Student: The target is protein transport protein SEC31 from Sordariomycetidae, possibly a single domain of it: MVDTLSRDMQRVASKAPQNFAPQVKDTQKRLNLLFDHLNNEELVKPDTIAQLSQLANALESKNYGEAHQIQVSIHENKTEECGNWMVGIKRLISMSKATP

The starting antibody Fv, numbered sequentially along each chain, is: VH: EVQLQESGPSLVKPSQTLSLTCSVTGDSDTRFRWSWIRKFPGNKLEYMGYIRAKGRTTYHPSLKSRISITRDTSKNQYYLQLNSVTTEDTATYYCARQYLFYWGQGTSVTVSS VL: DIVLTQSPATLSVTPGDSVSLSCRASQSVDDLLHWYQQKSHESPRLLIKYASESLSGIPSRFSGSGSGTDFTLSINSVETEDFGMYFCQQSDDDLLTFGGGTKLEIK

Tutor: All structures and outcomes here come from computational prediction, not from measurement.

Student: What happens with light Leu32Arg and light Lys49Leu together?

Tutor: The pair is predicted to be harmful. In CDR-L1, Leu32 packs against target Arg30 and Asn84; arginine forms a salt bridge with target Asp26 but sits near the like charges of Lys29 and Arg30. Framework position 49 loses its hold on target Thr79. Either substitution could be responsible.

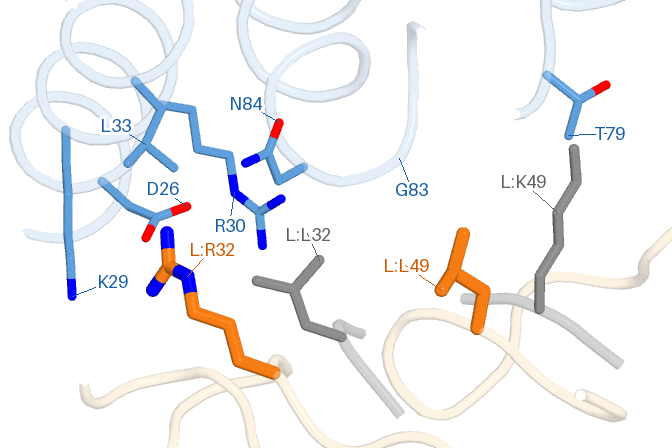
Light Leu32Arg and Lys49Leu near target Asp26, Arg30 and Thr79, with old side chains gray, new ones orange and target residues blue. Only one of the repeated predictions is pictured each time, with dashes for its possible hydrogen bonds; the text follows the consensus of the predictions, so the two can differ.

Student: And heavy Tyr99Phe, in CDR-H3?

Tutor: Predicted affinity increases, making this the running best. Tyrosine hydrogen-bonds to target His37 and contacts Gly83 and Asn84. Phenylalanine instead lies against target Glu80, Cys82 and Gly83. Dropping the hydroxyl may let the ring settle better, even though heavy Arg33 loses its salt bridges.

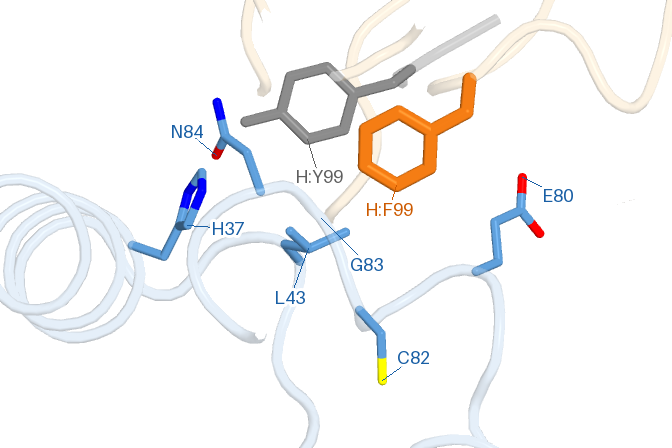
Heavy Tyr99Phe with target His37, Glu80, Cys82 and Gly83.

Student: What about heavy Asp29Glu with heavy Phe99Tyr?

Tutor: The modelled interface deteriorates. In CDR-H1, the longer glutamate touches target Lys45 without aspartate's salt bridge, while the restored tyrosine leaves target Glu80 and Cys82. This fits a preference for phenylalanine, though the glutamate may share the blame.

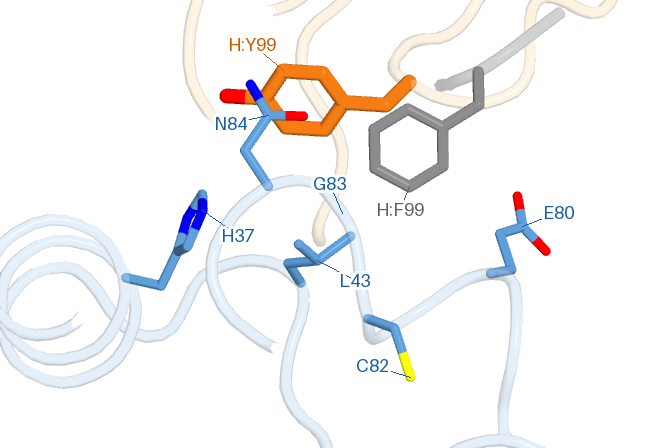
Heavy Phe99Tyr with target Leu43, Glu80, Cys82 and Gly83.

Student: How does light Asp30Arg fare?

Tutor: It is predicted to destabilize the complex greatly. Aspartate pairs with target Arg91 and rests on Val87. Arginine pairs with target Asp26 but brings positive charge near Arg91, and neighboring light Asp31 loses its salt bridge to target Lys90. Repulsion probably unsettles the loop.

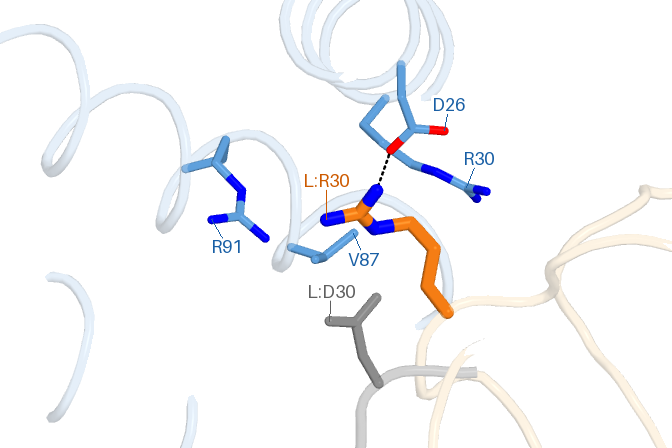
Light Asp30Arg among target Asp26, Arg30, Val87 and Arg91.

Student: What does light Lys49Tyr do?

Tutor: Predicted affinity decreases. Both side chains touch and hydrogen-bond to target Thr79, so their own contacts don't explain it. Light Tyr50 loses its grip on that threonine, perhaps crowded by the new ring.

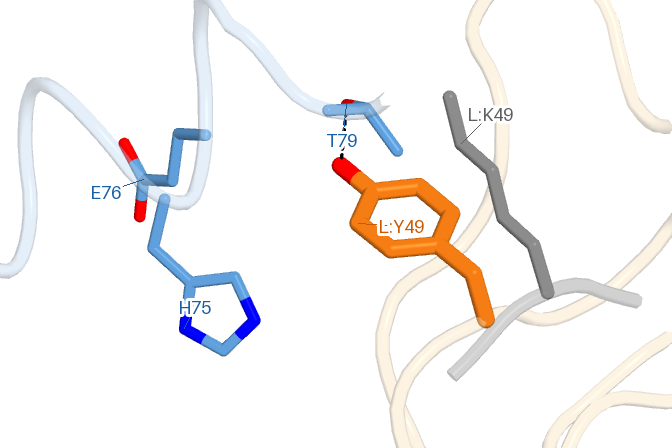
Light Lys49Tyr beside target His75, Glu76 and Thr79.

Student: Suppose we combine heavy Phe32Tyr and heavy Tyr102Arg?

Tutor: Together they are predicted to be harmful. Both original rings pack against target Glu80. The new Tyr32 shifts to target Leu43 and hydrogen-bonds to Lys45, while Arg102 finds no lasting partner. Lost packing around Glu80 is a plausible cost, but the effects can't be separated.

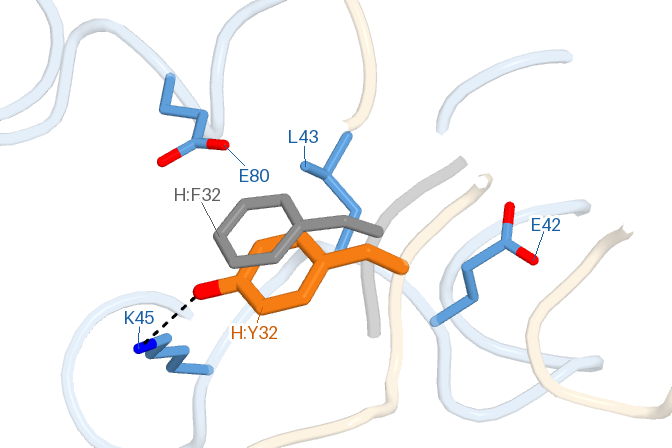
Heavy Phe32Tyr with target Leu43, Lys45 and Glu80.

Student: And heavy Arg52Thr, in CDR-H2?

Tutor: The modelled interface improves, and this becomes the running best. Arginine's salt bridges to target Asp36 and Glu42 disappear, and threonine only grazes Glu42. However, heavy Arg56 now pairs with that glutamate, and heavy Arg31 reaches target Pro46. The smaller residue may let its neighbors fit better.

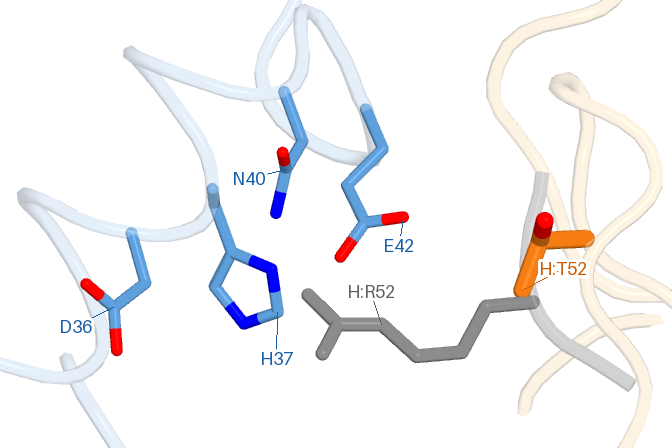
Heavy Arg52Thr near target Asp36, Asn40 and Glu42.

Student: What comes of light Asp92Trp, in CDR-L3?

Tutor: It is predicted to be harmless but no help, so aspartate stays. The salt bridge to target Arg30 gives way to packing on Asp26, Arg30 and Val87, while the backbone hydrogen bond to target Asn84 survives. Gains and losses seem to cancel.

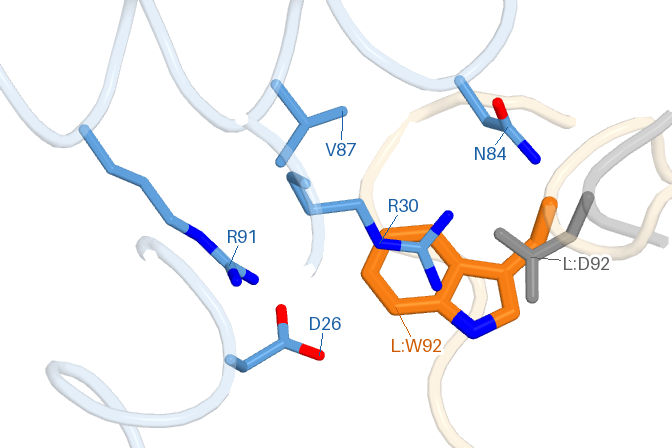
Light Asp92Trp with target Asp26, Arg30, Asn84 and Val87.

Student: How about heavy Tyr102Asp?

Tutor: Predicted affinity decreases sharply. Tyrosine packs against target Glu80, and aspartate would replace that ring with a negative charge beside another. Repulsion is only an inference, because the model cannot place this variant reliably on the target.

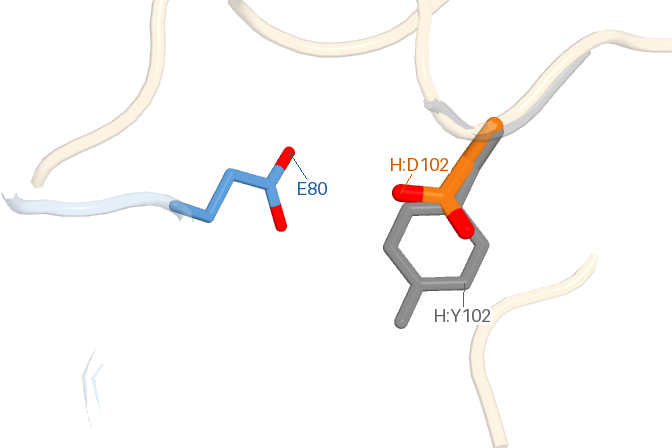
Heavy Tyr102Asp near target Glu80, with the variant laid onto the earlier design's pose.

Student: What is the effect of heavy Arg31Met?

Tutor: It is predicted to destabilize the complex. Arginine lies along the target from Glu41 to Pro46, hydrogen-bonding to the backbone of Glu41 and Val44. Methionine keeps the backbone-to-backbone bond with target Leu43, but its side chain touches less and cannot donate hydrogen bonds, which likely explains the loss.

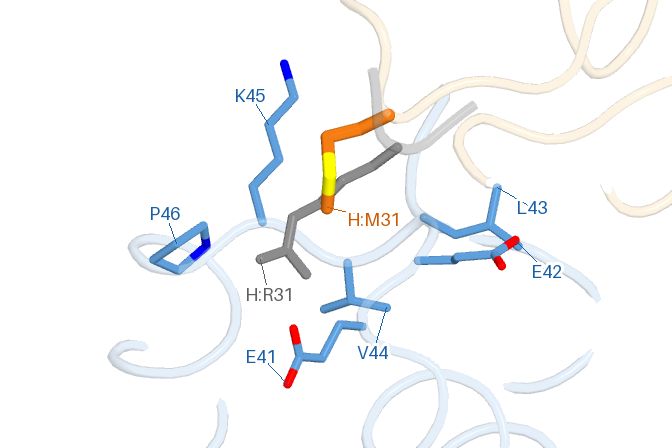
Heavy Arg31Met along target Glu41 through Pro46.

Student: And light Lys49Ile with light Asp92Glu?

Tutor: The modelled interface deteriorates. Isoleucine touches target Thr79 without lysine's hydrogen bond. Glutamate keeps the salt bridge to target Arg30 and adds Lys29, but approaches the like-charged Asp26 and loses the backbone bond to Asn84. Neither substitution can be singled out.

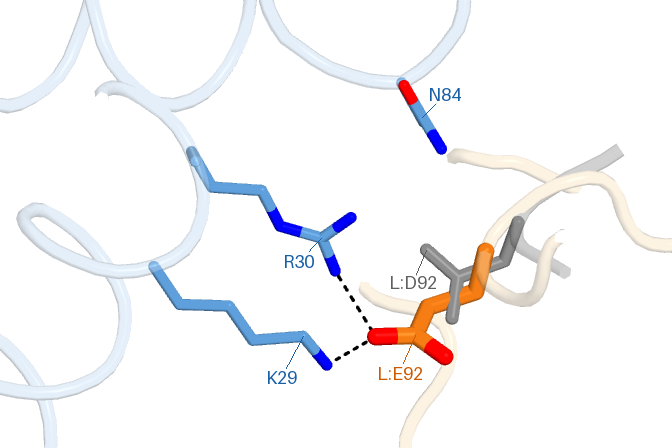
Light Asp92Glu with target Lys29, Arg30 and Asn84.

Student: What about light Lys49Gly alone?

Tutor: That is predicted to be very harmful. Without a side chain, the packing and hydrogen bond at target Thr79 vanish, and light Asp92 also loses its bond to target Asn84. This framework lysine may help position the whole light chain.

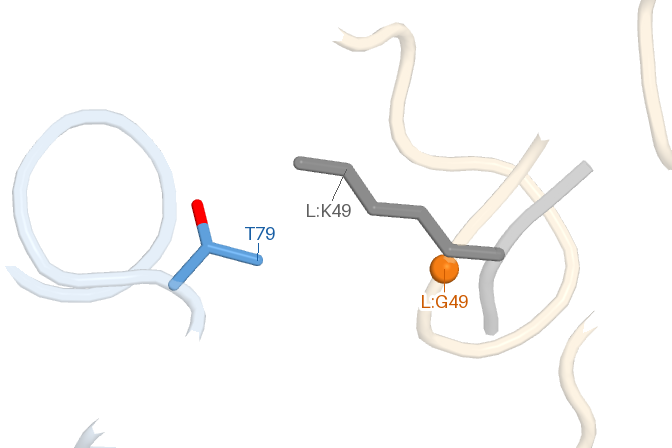
Light Lys49Gly opposite target Thr79.

Student: How do heavy Thr52Tyr and heavy Gln98Asn fare together?

Tutor: They are predicted to stabilize the complex and are carried into the running best. Tyrosine packs against target Glu42, which threonine hardly reaches. In CDR-H3, asparagine trades glutamine's packing on target Leu43 and Glu80 for a hydrogen bond to Glu80. Either or both could supply the gain.

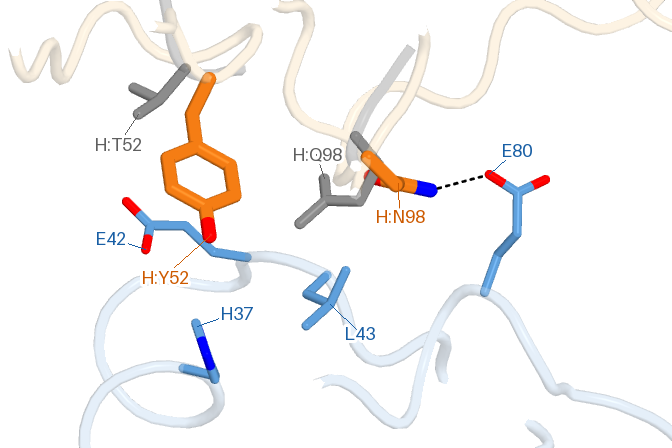
Heavy Gln98Asn and Thr52Tyr with target Glu42, Leu43 and Glu80.

Student: What does heavy Phe32Arg do?

Tutor: Predicted affinity holds about level, and phenylalanine stays. Its packing on target Leu43, Lys45 and Glu81 is lost, and arginine sits near Lys45's like charge. Heavy Phe99 regains contact with target Glu80, but the contacts don't really explain this tolerance.

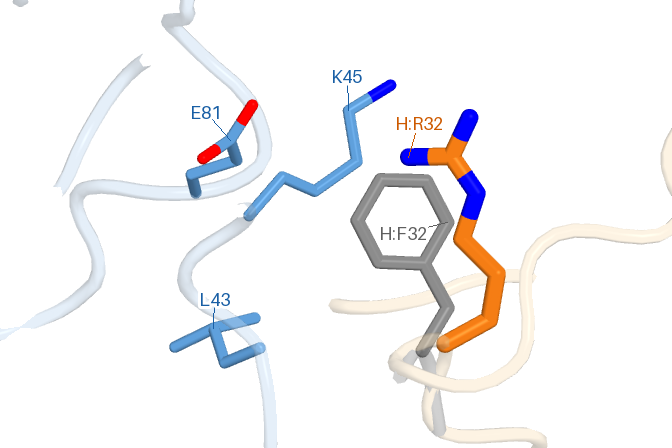
Heavy Phe32Arg near target Leu43, Lys45 and Glu81.

Student: And heavy Asp27Gln with light Asp30Gln?

Tutor: The pair is predicted to be neutral and isn't kept. Heavy position 27 has no persistent target contact either way. Light Gln30 gives up salt bridges to target Arg30 and Arg91, but keeps Val87, hydrogen-bonds to Arg91 and removes the like charge near Asp26. A neutral polar residue apparently suffices.

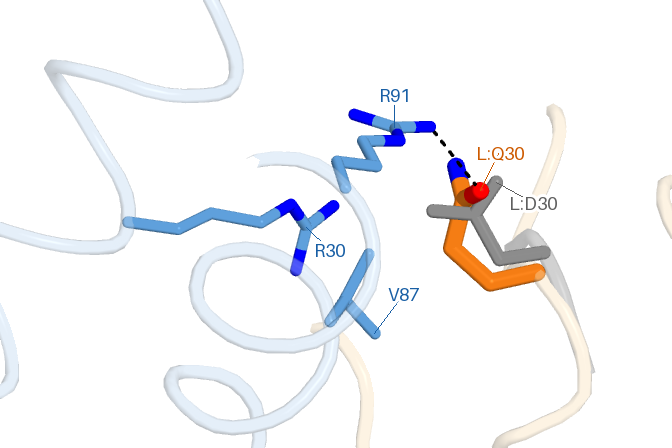
Light Asp30Gln with target Arg30, Val87 and Arg91.

Student: What happens with light Asp92Asn?

Tutor: The modelled interface is essentially unchanged, so the running best stands. A hydrogen bond replaces the salt bridge to target Arg30, and the backbone bond to target Asn84 remains. As with tryptophan, the negative charge looks dispensable.

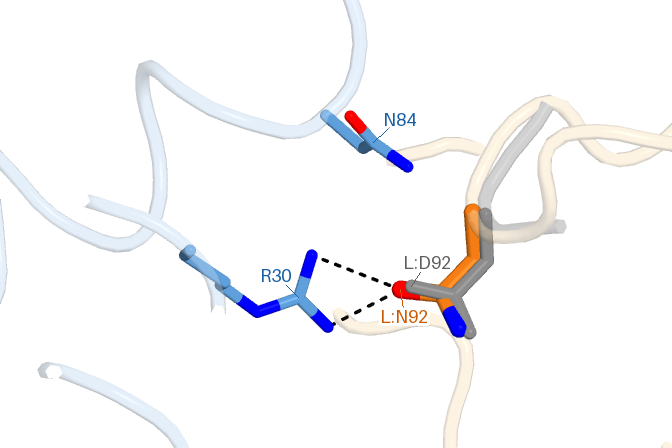
Light Asp92Asn with target Arg30 and Asn84.

Student: Which design is best overall?

Tutor: The one carrying heavy Arg52Tyr, Gln98Asn and Tyr99Phe. Its predicted affinity is far above the starting design's, and the interface is modelled with confidence: VH: EVQLQESGPSLVKPSQTLSLTCSVTGDSDTRFRWSWIRKFPGNKLEYMGYIYAKGRTTYHPSLKSRISITRDTSKNQYYLQLNSVTTEDTATYYCARNFLFYWGQGTSVTVSS VL: DIVLTQSPATLSVTPGDSVSLSCRASQSVDDLLHWYQQKSHESPRLLIKYASESLSGIPSRFSGSGSGTDFTLSINSVETEDFGMYFCQQSDDDLLTFGGGTKLEIK

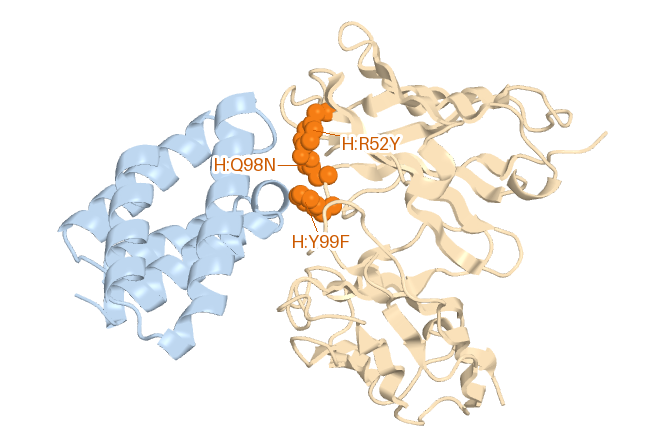
The final complex, with the target pale blue, the binder pale orange and side chains that differ from the start as orange spheres.

Student: So what does this target want from a binder?

Tutor: Around target Glu80 and Gly83, the predictions favor aromatic packing: phenylalanine over tyrosine at heavy 99, and tyrosine at heavy 102, with heavy Arg97 and Asn98 as polar partners for Glu80. Along target Glu41 to Pro46, they favor heavy Arg31, long and able to donate hydrogen bonds. They prefer an uncharged residue at heavy 52, with the tyrosine there supported only jointly with Asn98.

On the light chain, they favor Lys49 against target Thr79, and an acidic or neutral polar residue at position 30, facing target Arg91. Light 92 accepts varied side chains where its backbone bond to target Asn84 survives, and heavy 32 tolerates arginine.

They disfavor positive charge at light 30, aspartate at heavy 102, methionine at heavy 31, and replacing light Lys49, especially with glycine.